Scientist: The target is an acyl carrier protein from Helicobacter. Where is the site?

Colleague: It spans helices and adjoining loops, mixing hydrophobic and acidic side chains. The structures and outcomes here come from computer prediction, and none is a laboratory measurement.

Scientist: The target sequence is: MEIVEKLFQEIGREDVTRDMEDLLEDGIIDSVDVIAFLSAAEKYYNKPISADFIEFDSFSNFANIRAMLDRALQGQ

The starting binder, a nanobody, is: QVQLVESGGGPVEAGGSLRLSCAASGRTSSNFYVAWFRQAPGKEREFLSVLLWALGLTSIADSVKGRFTMSRDPAKITVYLQMNGLKPEDTAVYYCAAAKSFRGKSYSDYTSYDDWGQGTQVTVSS

Structure prediction before any mutation:
């Protein structure tokens, strides 16, 4: 299972799938989902994910989320 | 390092409203999380809300959802906690806190936060 998909399932959003676009822009996910996702990701990796790596479009789709996670976790 | 100063606390009658402010200073040009917690006498710090600064995204604790809201003013580098329908049970010292990450923990865990204000007292009379 792809990790971004797993993390959405962990926060109760199994309805969010890898082929969806404009997740935050179109309201498919909201502020609560983003904050919960980031917290779940830090718990899963047991590592910090610095807010410095989060950009305007980081939560637009699975590819952007994955790229943000990769940058934040690099060297850890 | 972020310096945080809370204000806006005080006495208020039950059913009333207060707006707390948390002014942030120091290194505020990058993204960070700001949270509100409260601590009643003899209790642990209770999570109320968190805001992801650059995007203005918020989450609020279920216990206060519908009564409390969090917002920000980027021009003043300030976050707010709007508290409506106040009850005597809301009596506490209210703290803002900041962090770059949750340190591999929950956003609701007070040990996730690096910088803390000194707090502002809210006292709700019946």
């Amino acid at each position: 299972m792809e990790i971004v998909e797993k993390l959405f399932q962990e926060i109760g959003r199994e309805d969010v799938t890898r082929d969806m676009e404009d997740l935050l822009e179109d309201g498919i996910i909201d502020s609560v989902d983003v904050i919960a996702f980031l917290s779940a990701a830090e718990k899963y990796y047991n590592k910090p994910i610095s807010a410095d790596f989060i950009e305007f479009d980081s939560f637009s789709n699975f590819a952007n989320i994955r790229a943000m996670l990769d940058r934040a976790l690099q060297g850890q | 390092q972020v310096q945080l100063v809370e204000s806006g606390g005080g006495p208020v009658e039950a059913g009333g409203s207060l707006r707390l402010s948390c002014a942030a200073s120091g290194r505020t040009s990058s993204n960070f999380y700001v949270a509100w917690f409260r601590q009643a006498p003899g209790k642990e710090r209770e999570f109320l809300s968190v805001l992801l600064w650059a995007l203005g995204l918020t989450s609020i604790a279920d216990s206060v959802k519908g009564r409390f809201t969090m917002s920000r003013d980027p021009a003043k580098i300030t976050v707010y906690l709007q508290m409506n329908g106040l009850k005597p049970e809301d009596t506490a010292v209210y703290y803002c806190a900041a962090a770059k990450s949750f340190r591999g923990k929950s956003y609701s865990d007070y040990t996730s936060y690096d910088d803390w204000g000194q707090g502002t007292q809210v006292t709700v009379s019946s």

Numbering is sequential along each chain, with no antibody scheme, and all edits are to the binder. What about isoleucine in place of Ser59, in CDR2?

Colleague: That candidate is a better predicted binder and becomes the baseline. Serine touches only the target's Ile35, while isoleucine also reaches Ser31 and Val32. The larger nonpolar side chain probably covers this hydrophobic patch better.

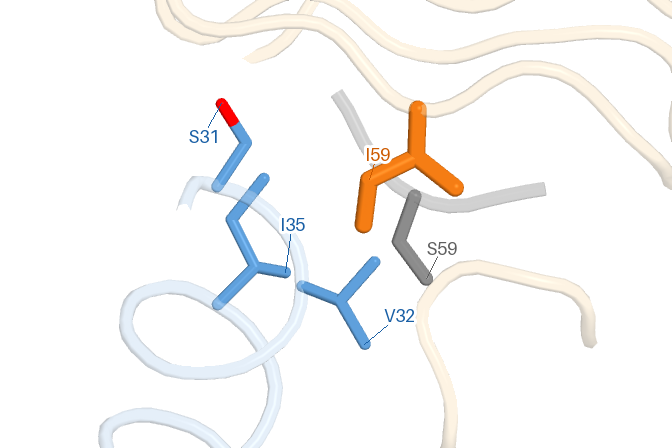
Isoleucine in place of Ser59 beside target Ser31, Val32 and Ile35, with old side chains gray, new ones orange and target residues blue. Only one of the repeated predictions is pictured each time, with dashes for its possible hydrogen bonds; the text counts only contacts that most of the models share.

Scientist: Arginine in place of Tyr33, glutamate in place of Leu55, valine in place of Thr58 and isoleucine in place of Phe102?

Colleague: Predicted affinity decreases sharply, and no reliable pose emerges. Tyr33 and Leu55 rest on nonpolar target residues, including Ile35 and Phe56 respectively, where charges may be unwelcome.

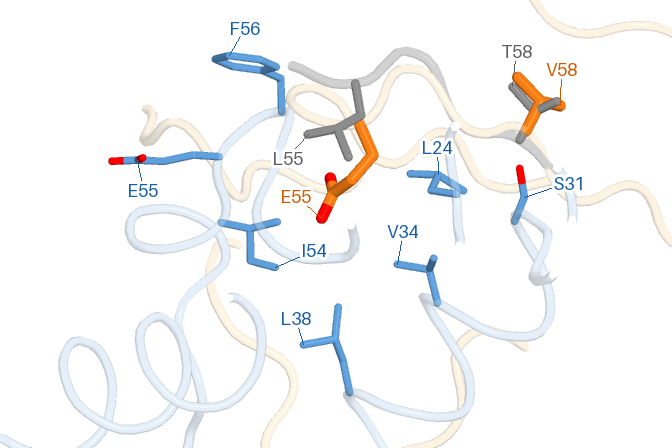
Glutamate in place of Leu55 and valine in place of Thr58, overlaid on the earlier pose near target Ser31, Ile54 and Phe56.

Scientist: Methionine in place of Tyr33 and asparagine in place of Gly104?

Colleague: The pair is predicted to be strongly deleterious, leaving the binder's placement uncertain. In the baseline, Gly104 of CDR3 hydrogen-bonds through its backbone to the target's Glu42, perhaps leaving little room for a side chain. Either edit could be responsible.

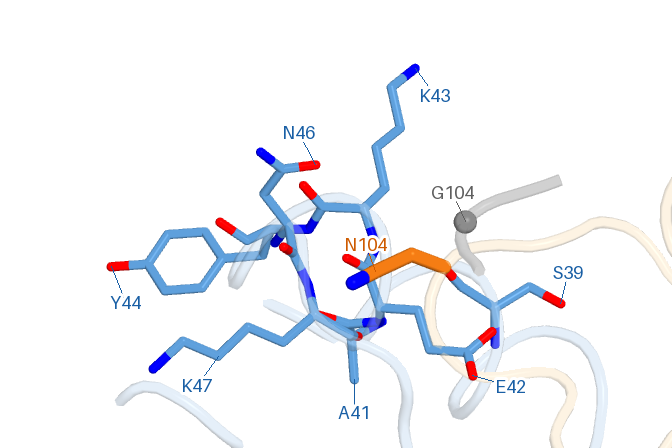
Asparagine in place of Gly104, overlaid on the earlier pose near target Glu42.

Scientist: Leucine in place of Phe102?

Colleague: This is predicted to weaken binding greatly, with no dependable pose. The ring lies against the target's Ile35 and may steady CDR3 in this baseline.

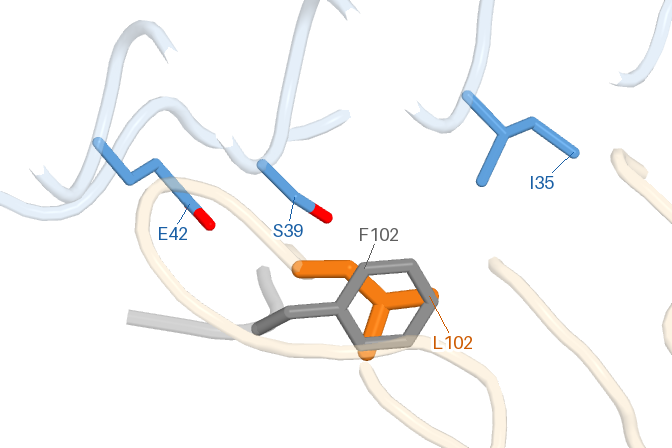
Leucine in place of Phe102, overlaid on the earlier pose near target Ile35, Ser39 and Glu42.

Scientist: Glutamate in place of Tyr33, in CDR1?

Colleague: It makes a far poorer predicted binder. Packing against the target's Ile35 and Ala51 gives way to a hydrogen bond with Ser31 in a different pose. A carboxylate seems a poor substitute for the ring.

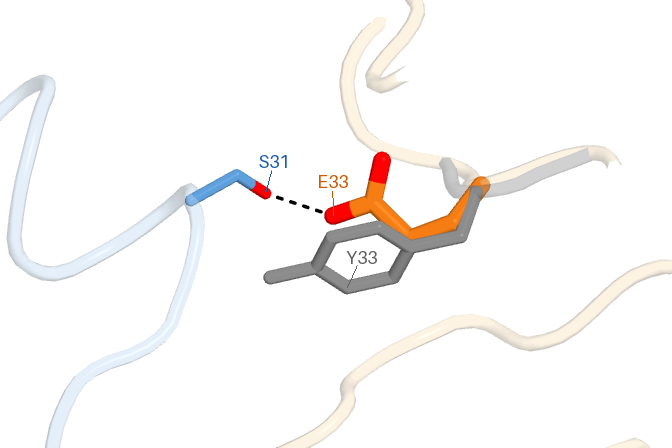
Glutamate in place of Tyr33 near target Ser31, with the old binder overlaid on the new pose.

Scientist: Aspartate in place of Ser29, tyrosine in place of Phe32, phenylalanine in place of Leu57 and serine in place of Tyr107?

Colleague: Predicted affinity decreases. Position 57 keeps its partners, but position 29 loses its hydrogen bond to the target's Asp52, which may repel an aspartate. Ser107 only grazes the target's Ile35.

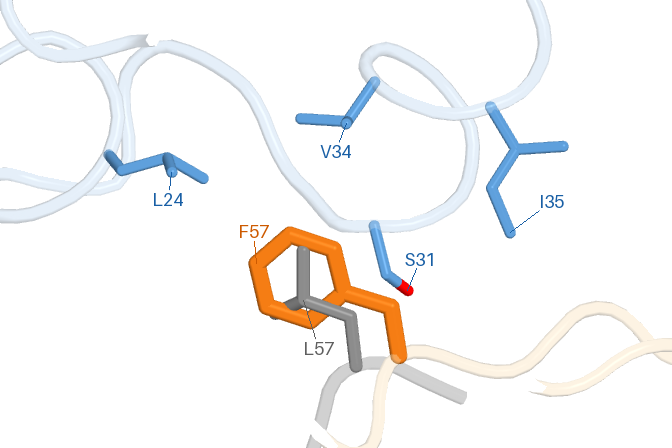
Phenylalanine in place of Leu57 beside target Leu24, Ser31 and Val34.

Scientist: Tyrosine in place of Phe32, valine in place of Leu55, threonine in place of Arg103 and leucine in place of Gly104?

Colleague: The set is predicted to weaken binding severely, and no trustworthy pose results. Valine may fall short of the target's Ile54 and Phe56, or Leu104 may crowd the backbone bonds to Glu42.

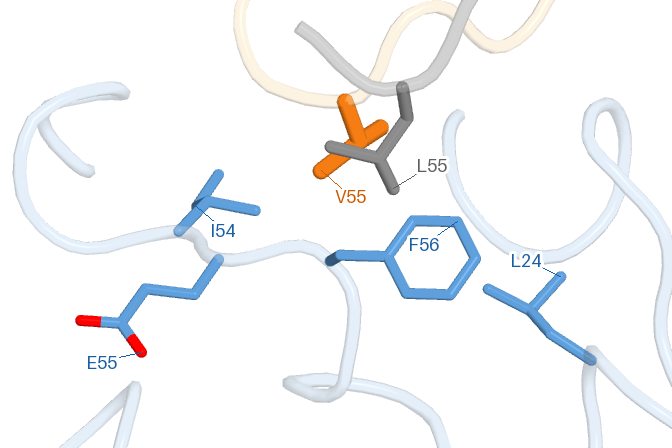
Valine in place of Leu55 near target Ile54 and Phe56.

Scientist: Valine in place of Tyr107?

Colleague: That is predicted to be about neutral, so the baseline stands. Both side chains touch the target's Ile35, suggesting this CDR3 position needs no ring.

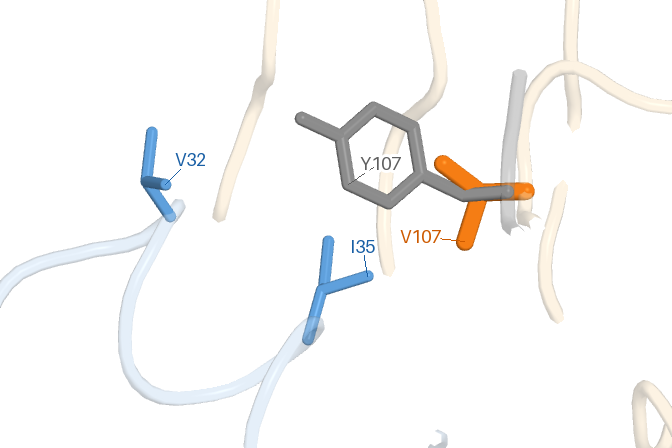
Valine in place of Tyr107 near target Val32 and Ile35.

Scientist: Leucine in place of Tyr33?

Colleague: Predicted affinity decreases steeply. Leucine holds neither of tyrosine's target partners, Ile35 and Ala51, and the binder's Ser29 and Asn31 each lose a hydrogen bond. Hydrophobicity alone apparently cannot replace the ring's reach.

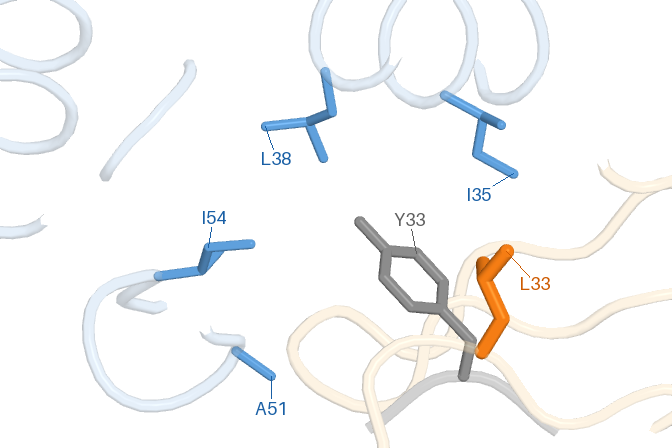
Leucine in place of Tyr33 near target Ile35 and Ala51.

Scientist: Isoleucine in place of Thr28, serine in place of Ile59, serine in place of Lys100 and valine in place of Lys105?

Colleague: This candidate is a poorer predicted binder. The pose shifts, and position 59 leaves its patch for the target's Phe56. Lys100's salt bridge to the target's Asp52 disappears, as do backbone bonds to Ala51 and Ser39. Any of these losses could matter.

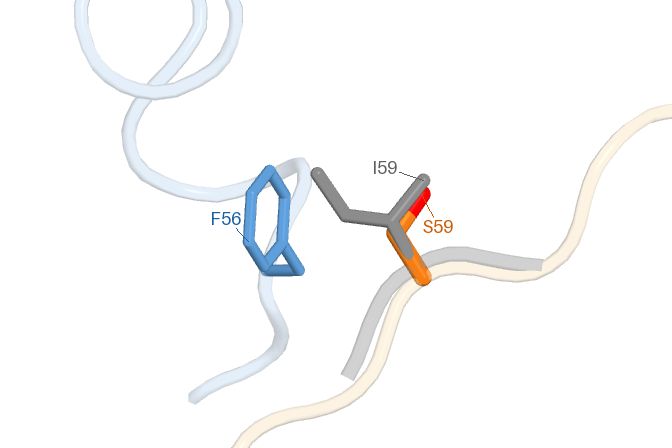
Serine in place of Ile59 near target Phe56, with the old binder overlaid on the new pose.

Scientist: Lysine in place of Asn31, serine in place of Leu57, glutamate in place of Ile59 and tyrosine in place of Ser101?

Colleague: Together they are predicted to be highly deleterious. Lys31 gains a salt bridge to the target's Glu55, but Ser57 loses the target's Leu24 and Glu59 retains only Val32. The lost nonpolar packing probably outweighs the new charge pair.

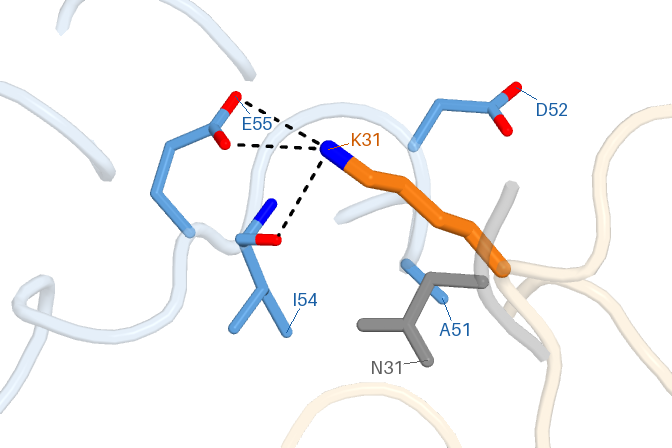
Lysine in place of Asn31 beside target Asp52 and Glu55.

Scientist: Phenylalanine in place of Leu52, methionine in place of Leu57, tyrosine in place of Lys100 and arginine in place of Gly104?

Colleague: The result is a much poorer predicted binder, with no settled pose. Tyrosine cannot form the salt bridge to the target's Asp52, and added bulk at binder positions 52 and 104 may clash.

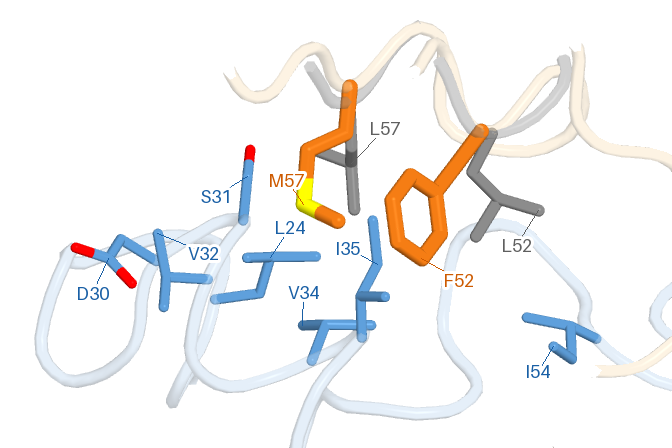
Methionine in place of Leu57 and phenylalanine in place of Leu52, overlaid on the earlier pose near target Leu24, Val34 and Ile54.

Scientist: Alanine in place of Thr58, asparagine in place of Arg103, valine in place of Tyr107 and threonine in place of Ser112?

Colleague: Predicted affinity increases, and all four enter the baseline. Positions 58 and 103 keep their hydrogen bonds to the target's Ser31 and Glu42, which use the binder's backbone. Phe102 gains packing against the target's Leu38, Ser39 and Glu42, so CDR3 may sit better, though no single edit can be credited.

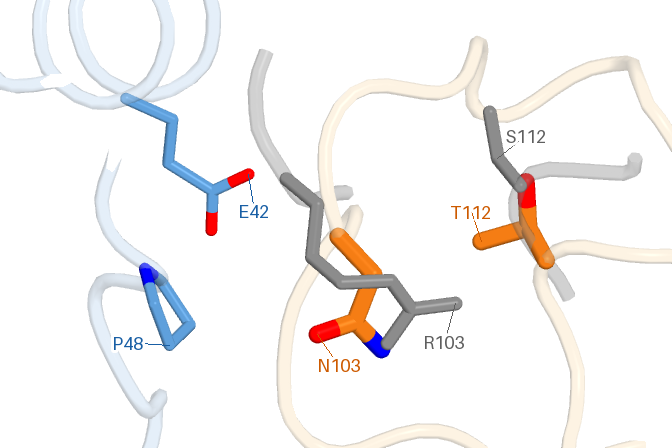
Asparagine in place of Arg103 and threonine in place of Ser112, with target Glu42 and Pro48.

Scientist: Glutamine in place of Phe32, tyrosine in place of Leu57, arginine in place of Lys100 and valine in place of Phe102?

Colleague: These are predicted to weaken binding substantially. Arginine preserves the salt bridge, but Val102 touches only the target's Ser39 and loses the backbone bond to Glu42. Tyr57 also gives up the target's Val34.

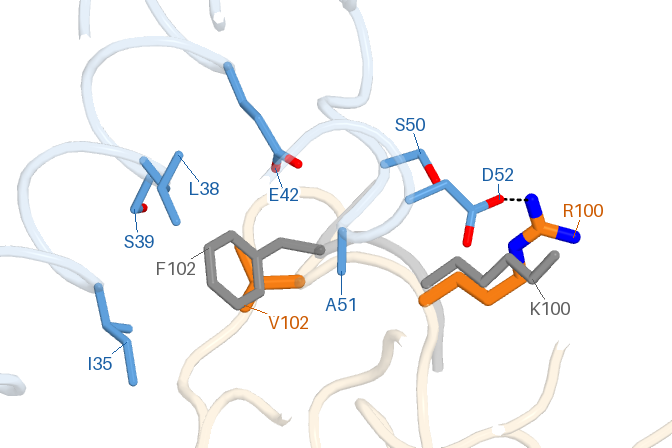
Arginine in place of Lys100 and valine in place of Phe102 near target Ser39, Glu42 and Asp52.

Scientist: Leucine in place of Ser29 and isoleucine in place of Leu52?

Colleague: The pair is predicted to be beneficial and is carried forward. Ile52 adds the target's Ile35 to its Ile54 contact, and Tyr33 gains the target's Leu38 and a hydrogen bond to Ile49's backbone. That may offset the hydrogen bonds lost at binder positions 29 and 31.

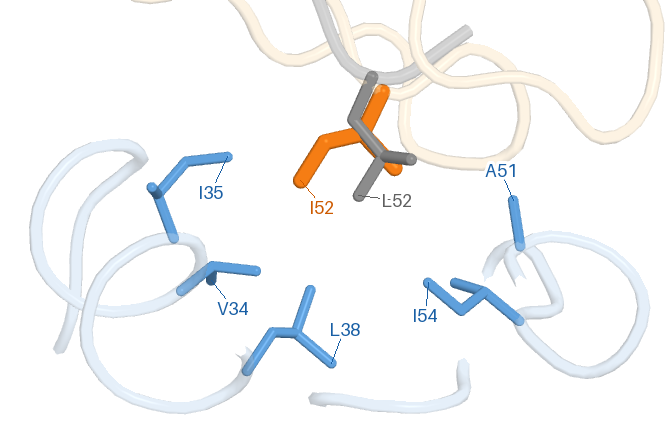
Isoleucine in place of Leu52 beside target Ile35 and Ile54.

Scientist: Leucine in place of Ile52, isoleucine in place of Leu57, asparagine in place of Ser101 and isoleucine in place of Gly104?

Colleague: Predicted affinity decreases drastically, and the pose is unresolved. Leucine at 52 is tolerated earlier, so lost glycine flexibility beside the target's Glu42 is a likelier, though unproven, cause.

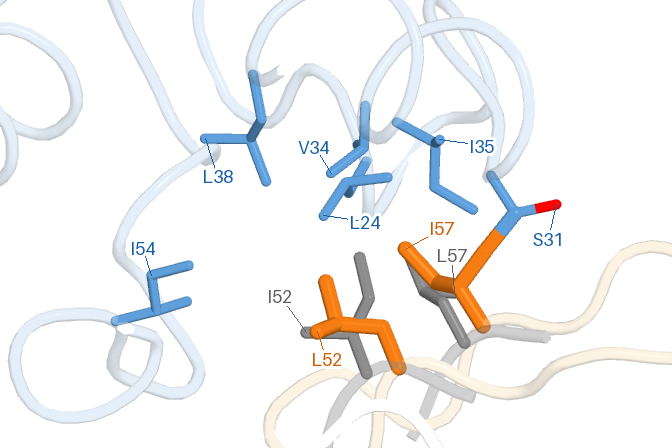
Isoleucine in place of Leu57 and leucine in place of Ile52 near target Val34, Ile35 and Ile54.

Scientist: Glutamate in place of Leu57, proline in place of Ala58, isoleucine in place of Ala99 and leucine in place of Phe102?

Colleague: They are predicted to strengthen binding and form the new baseline. Glu57 trades packing for a backbone bond to the target's Ser31, Pro58 loses its own, and Ile99 has no steady partner. Leu102 keeps the target's Ser39 and Glu42. The contacts do not explain the gain, but leucine's poor showing alone suggests that context matters.

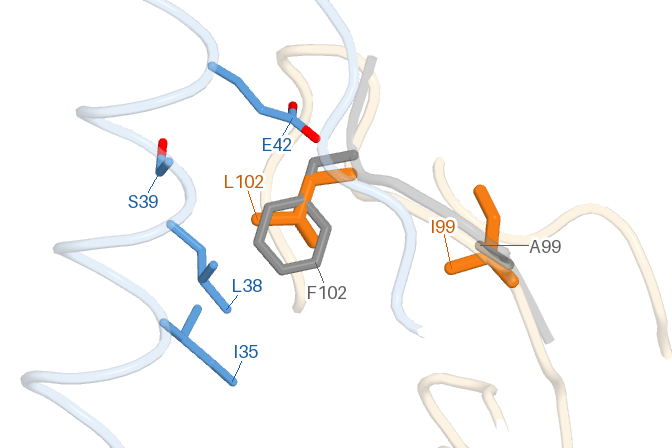
Leucine in place of Phe102 and isoleucine in place of Ala99, with target Ser39 and Glu42.

Scientist: Glutamate in place of Asn31, threonine in place of Pro58, asparagine in place of Ser101 and valine in place of Leu102?

Colleague: This combination is predicted to be very deleterious. Glu31 puts a negative charge beside the target's Asp52, probably repelling it. Asn101 gains a hydrogen bond to the target's Glu42, but position 102 loses one.

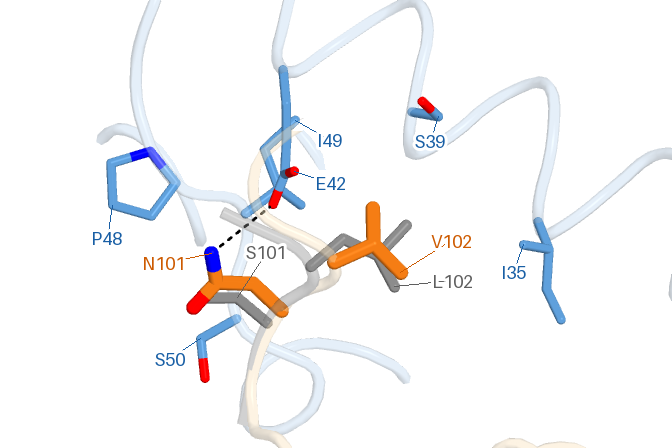
Asparagine in place of Ser101 and valine in place of Leu102 near target Ser39, Glu42 and Pro48.

Scientist: Which design is best overall?

Colleague: The baseline with Glu57, Pro58, Ile99 and Leu102, a far better predicted binder than the start: QVQLVESGGGPVEAGGSLRLSCAASGRTLSNFYVAWFRQAPGKEREFLSVLIWALGEPIIADSVKGRFTMSRDPAKITVYLQMNGLKPEDTAVYYCAAIKSLNGKSVSDYTTYDDWGQGTQVTVSS

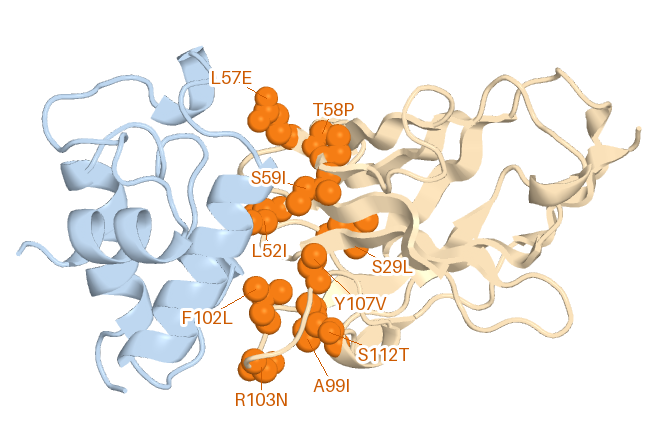
The final complex, with the target pale blue, the binder pale orange and side chains that differ from the start as orange spheres.

Scientist: What does this target want?

Colleague: The predictions favor nonpolar CDR2 side chains: Ile59 on the target's Val32 and Ile35, Ile52 on its Ile54, and Leu55 on its Leu24, Ile54, Phe56 and Phe59. They favor the ring of Tyr33 by the target's Ala51, and Lys100 paired with its Asp52. The backbone of binder residues 102 to 104 holds the target's Glu42, with phenylalanine or, depending on context, leucine at 102.

They argue against replacing Tyr33. More tentatively, since these edits come only in groups, they disfavor a side chain at 104, valine at 102, charges at 55 or 59, and acidic residues beside the target's Asp52.